# Tuning an antibody Fv against an archaeal ParE toxin

The target is the ParE toxin of an archaeal type II toxin-antitoxin system, parDE.

Target sequence: MFALQLSRTAQRALDKLPPNIARKIFTHLEELKRDPYRPRPLVDIAPVAGSENMYRLRVGKLRVEYEVDEKINIIKLLKIFSKKRKSDYR

Starting Fv, with heavy (H:) and light (L:) chains each numbered sequentially: VH: QVQLVQSGAEVKKPGSSVKVSCRASGGSFNNYAISWVRQAPGQGLEWMGGIIPINGRTHYAQKFQGRVTITADASTSTAYMELSSLRSEDTAVYYCARALGPILSLRHFLPGALAYWGQGTLVTVSS VL: AIRMTQSPSSVSASVGDRVTITCRASQSVDILLAWYQQKPGKAPKLLIYSASSLQSGVPSRFSGSGSGTDFTLTISSLQPEDFATYYCQQSFYSEATFGPGTKVDIK

Predicted starting complex, target first:
Amino acid sequence: MFALQLSRTAQRALDKLPPNIARKIFTHLEELKRDPYRPRPLVDIAPVAGSENMYRLRVGKLRVEYEVDEKINIIKLLKIFSKKRKSDYR
Amino acid sequence: QVQLVQSGAEVKKPGSSVKVSCRASGGSFNNYAISWVRQAPGQGLEWMGGIIPINGRTHYAQKFQGRVTITADASTSTAYMELSSLRSEDTAVYYCARALGPILSLRHFLPGALAYWGQGTLVTVSS
Amino acid sequence: AIRMTQSPSSVSASVGDRVTITCRASQSVDILLAWYQQKPGKAPKLLIYSASSLQSGVPSRFSGSGSGTDFTLTISSLQPEDFATYYCQQSFYSEATFGPGTKVDIK
């Protein structure tokens, strides 16, 4: 089981979300902690191109970019952002 | 090891206030939400409210809104719960508890699962 | 605040029995449900978080399941130290709520 660590950037983004969306993010993050590598319900993830240990979690229109540090069992949440245009972001 | 140590038992008269302290040690006080939970004799657990120590943001259970004030002092790693206008029904053991996981939002309060508990403080309200 | 119920309110059981306790939320709480054990005169002890995750130091005979509104705590083979009251708690909303508790007594 991994622990979460938020960057200041990710925390500020989370703080700006509507409460119902923030609660949805929290649910997805709880499931992510069990296995940050395996795609499954609540864990719609893909590796970030050009990185060995960075991933992107999709939650509706939002993306959570994270990095896994297996040595200390921490998932580092780097930023949370919305995908404004579908064609520009794939 | 995370420990939560609460102030001692109190006997109060109806209409007065009580302030219970909860000192945390063995961990990062600022990074975890603190909740207050009470239990009347022979009754179940009742969540009263909680606080984000970093910025003092609170959320109170609707039942206690207007009577409870929760504060935190990060410099002493101590949280406080004050309950005013005491009635005999407020006779209970009052617990502080720390969330299992770290604070994720400074704006959206999440109580979390409560992993670490104080020993409890008996508050008796009688005339 | 959402309402939490538990069933049964009490159960008498023998050492070695399988005990199942259910918890129901009035609205979905997704997987953000915890279970606690409490013995008389003591603070509650966290057993299960996030519906099914076992807290560190808790025996593997305890397990949790469910999502949404219906959740179950199971003790696969009851031990003498398991006679206690068990509470569920949702943390999906900012106002947490506990279930009313289920007392597990010696038969």

All structures and outcomes here are predicted rather than measured, and real binding may differ.

## Trial 1: H:Arg107Ile

H:Arg107Ile is predicted to tighten the binder's hold relative to the starting design, our first baseline. Both side chains at this CDR-H3 position rest against target Asp15. Arginine looks like the natural partner for an aspartate, but it forms no salt bridge here, so a compact, less flexible isoleucine may provide the packing at lower cost. The change joins the baseline.

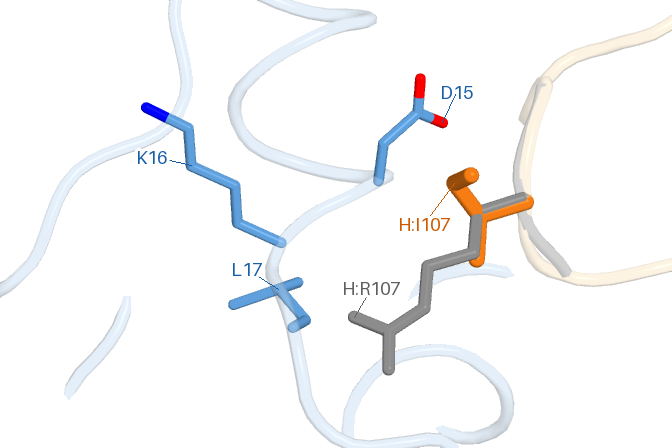
H:Arg107Ile beside target Asp15, Lys16 and Leu17, with the old side chain gray, the new one orange and target residues blue. Each close-up shows one of several predicted models, with close polar atoms joined by dashes; the text counts only contacts that most of the models share.

## Trial 2: L:Ser53Ala

With L:Ser53Ala, modelled binding appears unaffected. The CDR-L2 serine only grazes target Met1 and Arg34, while alanine settles against Met1. The hydroxyl seems to contribute little in this design, and the baseline keeps serine.

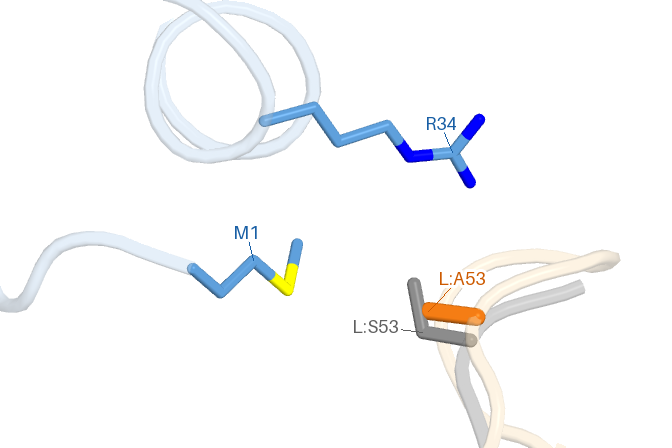
L:Ser53Ala with target Met1 and Arg34.

## Trial 3: H:His108Asn

Between the baseline and the H:His108Asn variant, the better predicted binder is the baseline, by far. This CDR-H3 histidine hydrogen-bonds to the backbone of target Leu14 and Leu17 and nestles among Asp15, Pro19, Ala22 and Phe26. Asparagine retains only the Pro19 contact, and H:Leu104, H:Ser105 and L:Ser50 lose packing too. The ring probably combines shape and hydrogen-bond geometry in a way the smaller amide cannot. Histidine stays.

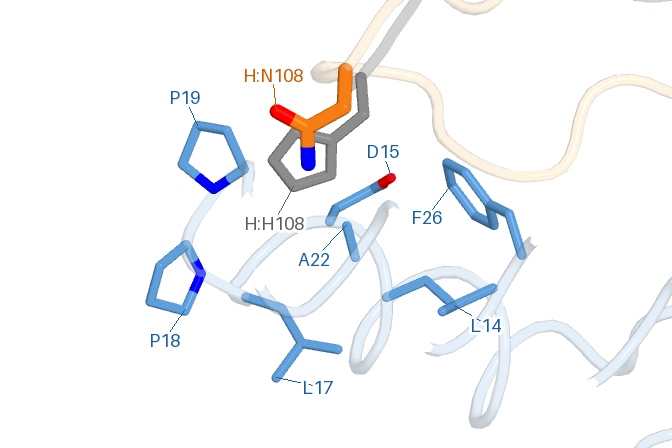
H:His108Asn among target Leu14, Asp15, Leu17, Pro19, Ala22 and Phe26.

## Trial 4: H:Leu106Trp

With H:Leu106Trp, the design is expected to rank below the baseline as a binder. Either residue lies against target Gln11 and hydrogen-bonds to Asp15 through its own backbone. The contacts do not explain the decline, though the bulky indole may be awkward for CDR-H3 to accommodate. Leucine is retained.

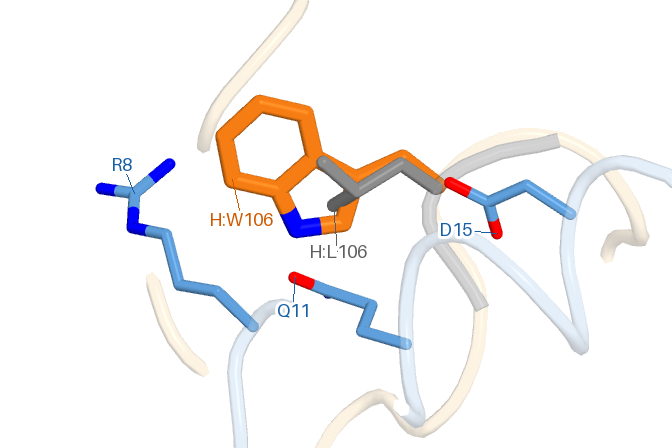
H:Leu106Trp near target Arg8, Gln11 and Asp15.

## Trial 5: H:Leu104Phe + H:Leu110Val + L:Phe92Asn

H:Leu104Phe + H:Leu110Val + L:Phe92Asn leaves the predicted hold far looser than the baseline's. H:Leu104 sits against the hydrophobic target residues Leu4, Leu6 and Phe26, and its backbone bonds to Gln11. Phenylalanine keeps only Phe26 of these and meets Leu14 and Ala22 instead. H:Val110 still touches target Phe26, while L:Asn92 in CDR-L3 trades packing against target Arg23 for a backbone hydrogen bond.

L:Leu32 gains contact with target Phe26, but H:Ser105 and H:His108 lose packing. The new ring may crowd its loop neighbours, although no single change can be blamed. All are dropped.

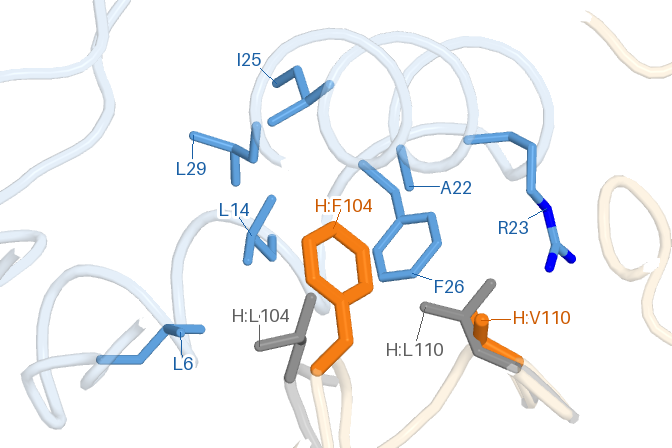
H:Leu104Phe + H:Leu110Val with target Leu6, Leu14, Ala22 and Phe26.

## Trial 6: L:Asp30Glu

In the presence of L:Asp30Glu, computed binding appears enhanced. The CDR-L1 aspartate both touches and hydrogen-bonds to target Thr27, whereas glutamate keeps only the packing. The contacts therefore offer no clear reason for the gain, though the longer side chain may place the same charge more comfortably beside the helix. The baseline takes up this change.

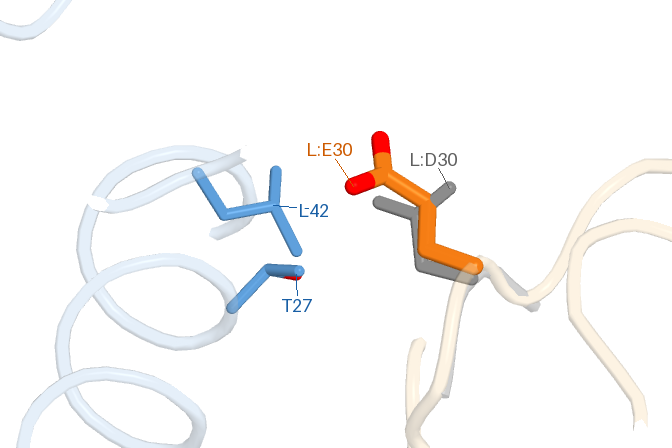
L:Asp30Glu with target Thr27 and Leu42.

## Trial 7: L:Phe92Tyr

Of the baseline and the L:Phe92Tyr variant, neither is predicted to be the better binder. Both rings lie against target Arg23, and the added hydroxyl finds no hydrogen-bond partner on the target. Elsewhere, H:Ser105 loses touch with target Phe26. The baseline is unchanged.

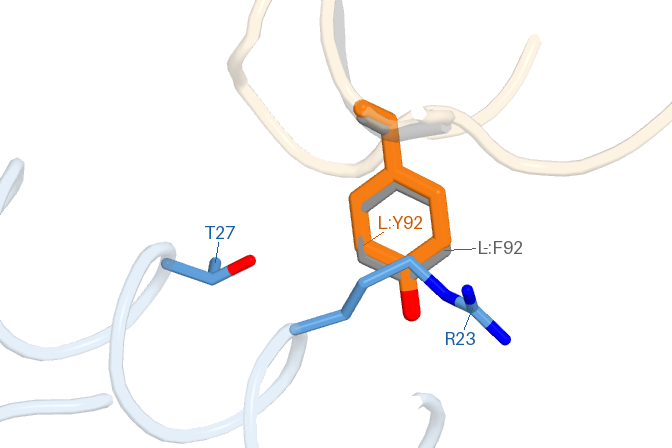
L:Phe92Tyr beside target Arg23 and Thr27.

## Trial 8: L:Leu32Met

With L:Leu32Met, the design is expected to bind on a par with the baseline. Leucine and methionine each lean on target Glu30 from CDR-L1, suggesting that either medium-sized nonpolar side chain can cover this part of the helix. Leucine stays.

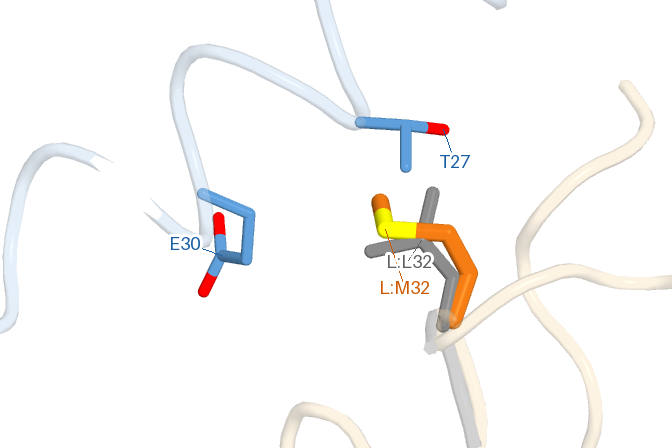
L:Leu32Met beside target Thr27 and Glu30.

## Trial 9: H:Ser105Arg + H:His108Asp + L:Ser50Asp

H:Ser105Arg + H:His108Asp + L:Ser50Asp leaves the modelled grip much looser. In the baseline, H:Ser105 hydrogen-bonds to target Asp15, H:His108 bonds to the nearby target backbone, and L:Ser50 in CDR-L2 bonds to target Glu30 and Arg34.

The variant cannot be placed reliably on the target, so its contacts are unknown. Plausibly, the new aspartates are repelled by target Asp15 and Glu30, and arginine is too large for the serine's place. The set is discarded.

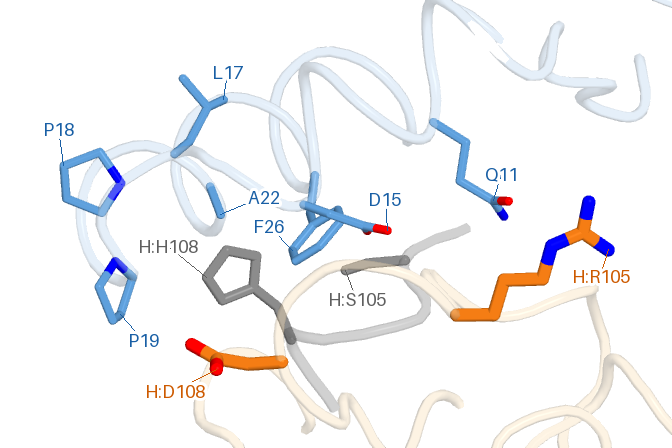
H:Ser105Arg + H:His108Asp laid onto the baseline pose, near target Gln11, Asp15, Leu17 and Phe26.

## Trial 10: H:Ser105Tyr + L:Ser53Leu + L:Tyr93Gln

With H:Ser105Tyr + L:Ser53Leu + L:Tyr93Gln, predicted binding is greatly diminished. H:Tyr105 gives up the serine's hydrogen bond to target Asp15 and reaches Pro19, Ala22 and the Leu17 backbone, all partners of H:His108. L:Leu53 replaces a hydrogen bond that serine now makes to target Arg34 with packing, and L:Gln93 only brushes target Arg23, where the tyrosine rested.

The binder shifts, H:His108 loses bonds to the target backbone, and H:Leu104 leaves target Leu4. Competition for the histidine's site is one possible cause, but the changes are not tested separately. None is kept.

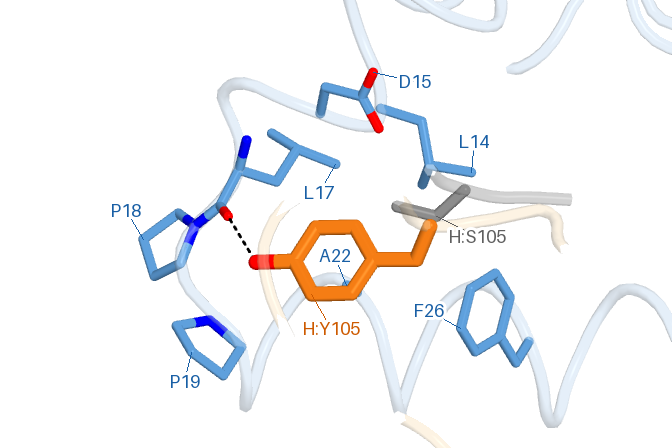
H:Ser105Tyr among target Leu14, Asp15, Leu17, Pro19, Ala22 and Phe26.

## Trial 11: H:Leu110Lys + L:Ser50Thr + L:Tyr93Phe

Between the baseline and H:Leu110Lys + L:Ser50Thr + L:Tyr93Phe, the prediction strongly prefers the baseline. There, H:Leu110 contacts target Phe26, L:Ser50 bonds to target Glu30 and Arg34, and L:Tyr93 lies against target Arg23. No trustworthy arrangement emerges for the variant. Putting a charged lysine beside the target's phenylalanine is the most drastic chemistry, although the other changes may contribute. The baseline stands.

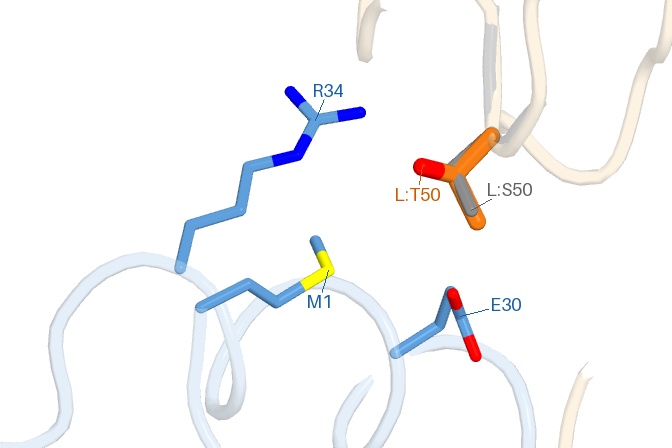
L:Ser50Thr superimposed on the baseline pose, with target Met1, Glu30 and Arg34.

## Trial 12: H:Gly101Ser + L:Ala51Val + L:Phe92Tyr

With H:Gly101Ser + L:Ala51Val + L:Phe92Tyr, the design is expected to outrank the baseline as a binder. H:Gly101 in CDR-H3 has no consistent target contact, whereas serine hydrogen-bonds to target Lys33. Neither L:Ala51 nor its replacement steadily engages the target, and L:Tyr92 preserves the contact with target Arg23.

Since L:Phe92Tyr alone is neutral in trial 7, the new hydrogen bond is an attractive explanation, but an indirect effect of valine on CDR-L2 cannot be excluded. All three changes enter the baseline.

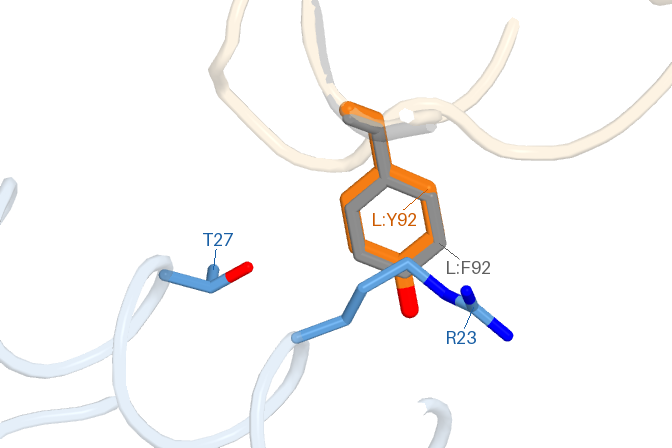
L:Phe92Tyr with target Arg23 and Thr27.

## Trial 13: H:Ser105Thr

H:Ser105Thr loosens the computed hold relative to the baseline. Threonine preserves the hydrogen bond to target Asp15 and the contact with Phe26, but no longer rests on Leu14. H:Leu104 also loses its backbone bond to target Gln11, and H:His108 its packing against Asp15. Even an extra methyl group seems to disturb this closely fitted stretch of CDR-H3. Serine stays.

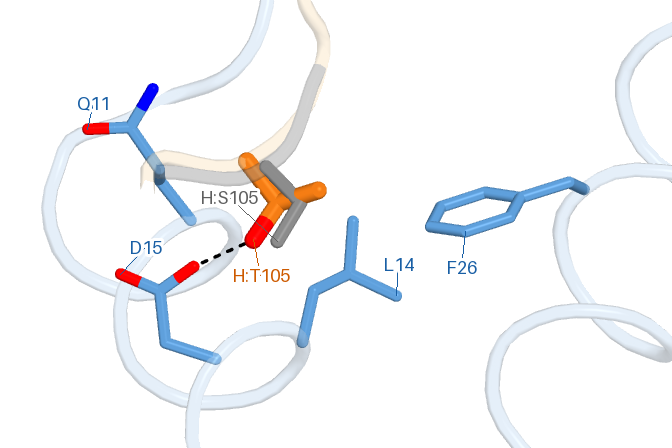
H:Ser105Thr among target Gln11, Leu14, Asp15 and Phe26.

## Trial 14: H:His108Asn + L:Leu32Gln + L:Ser52Glu

In the presence of H:His108Asn + L:Leu32Gln + L:Ser52Glu, modelled binding appears sharply reduced. Asparagine holds on to target Pro19, Ala22 and the Leu17 backbone but loses Leu14, Asp15 and Phe26. L:Gln32 merely skims the helix, and both L:Ile31 and L:Ser50 lose packing against target Glu30, though L:Ile31 picks up Thr27.

L:Glu52 turns a hydrogen bond with target Arg34 into a salt bridge, which does not rescue the combination. Given trial 3, losing the histidine could account for much of the drop. The changes are not kept.

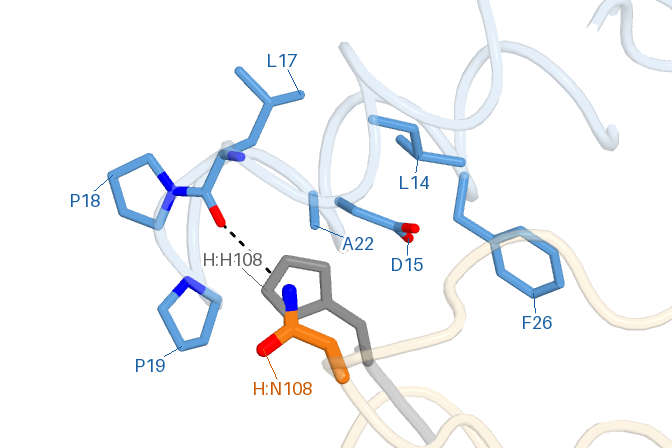
H:His108Asn with target Leu14, Asp15, Leu17, Pro19, Ala22 and Phe26.

## Trial 15: L:Leu32Ile + L:Ser50Tyr + L:Tyr92Leu

Of the baseline and L:Leu32Ile + L:Ser50Tyr + L:Tyr92Leu, the baseline is predicted to bind far better. L:Ile32 and L:Leu92 maintain contact with target Glu30 and Arg23, respectively. L:Tyr50 keeps the serine's interactions, touches target Met1 and hydrogen-bonds to Lys33, while L:Glu30 gains a bond to target Thr27.

However, H:Leu104 parts from target Leu6, and L:Ile31 from target Glu30. These losses hint at a poorer overall fit without fully explaining so large a decline. Extra contacts need not make a better design, and the baseline remains.

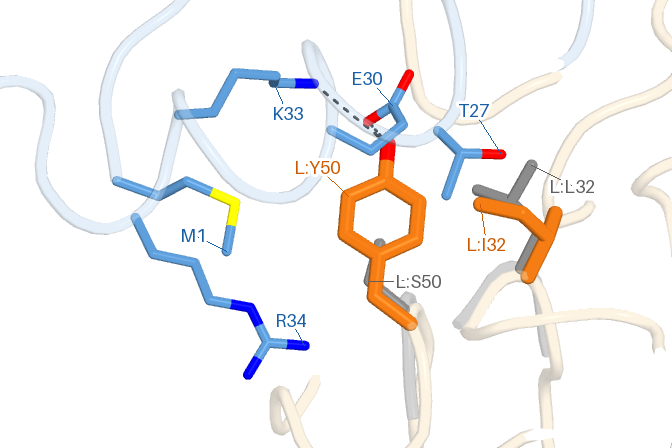
L:Ser50Tyr + L:Leu32Ile with target Met1, Thr27, Glu30, Lys33 and Arg34.

## The resulting design

The best design carries H:Gly101Ser + H:Arg107Ile + L:Asp30Glu + L:Ala51Val + L:Phe92Tyr. It is predicted to bind far better than the starting Fv, with a confidently modelled interface.

Final sequence: VH: QVQLVQSGAEVKKPGSSVKVSCRASGGSFNNYAISWVRQAPGQGLEWMGGIIPINGRTHYAQKFQGRVTITADASTSTAYMELSSLRSEDTAVYYCARALSPILSLIHFLPGALAYWGQGTLVTVSS VL: AIRMTQSPSSVSASVGDRVTITCRASQSVEILLAWYQQKPGKAPKLLIYSVSSLQSGVPSRFSGSGSGTDFTLTISSLQPEDFATYYCQQSYYSEATFGPGTKVDIK

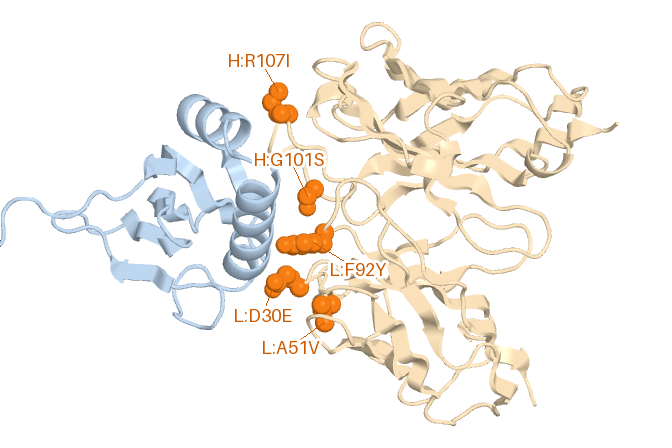
The final complex, with the target pale blue, the binder pale orange and side chains that differ from the start as orange spheres.

## What this target wants from a binder

The predictions favor a closely fitted CDR-H3. H:His108 supplies a ring that hydrogen-bonds to the target backbone, and H:Ser105 a small, unbranched partner for target Asp15. Leucine is preferred to tryptophan at H:106, and isoleucine to arginine at H:107. H:Leu104 and H:Leu110 cover the hydrophobic surface around target Phe26, and H:Ser101 reaches target Lys33, though evidence for these three comes only from combined changes.

On the light chain, the favored design places glutamate at L:30 against target Thr27, nonpolar residues at L:31 and L:32 against target Glu30, serines at L:50 and L:52 toward target Glu30 and Arg34, and aromatic rings at L:92 and L:93 against target Arg23.

The predictions argue most directly against replacing H:His108 or enlarging H:Ser105. More tentatively, they discourage extra bulk at H:104 or L:50, a charge beside target Phe26, and acidic side chains facing target Asp15 or Glu30.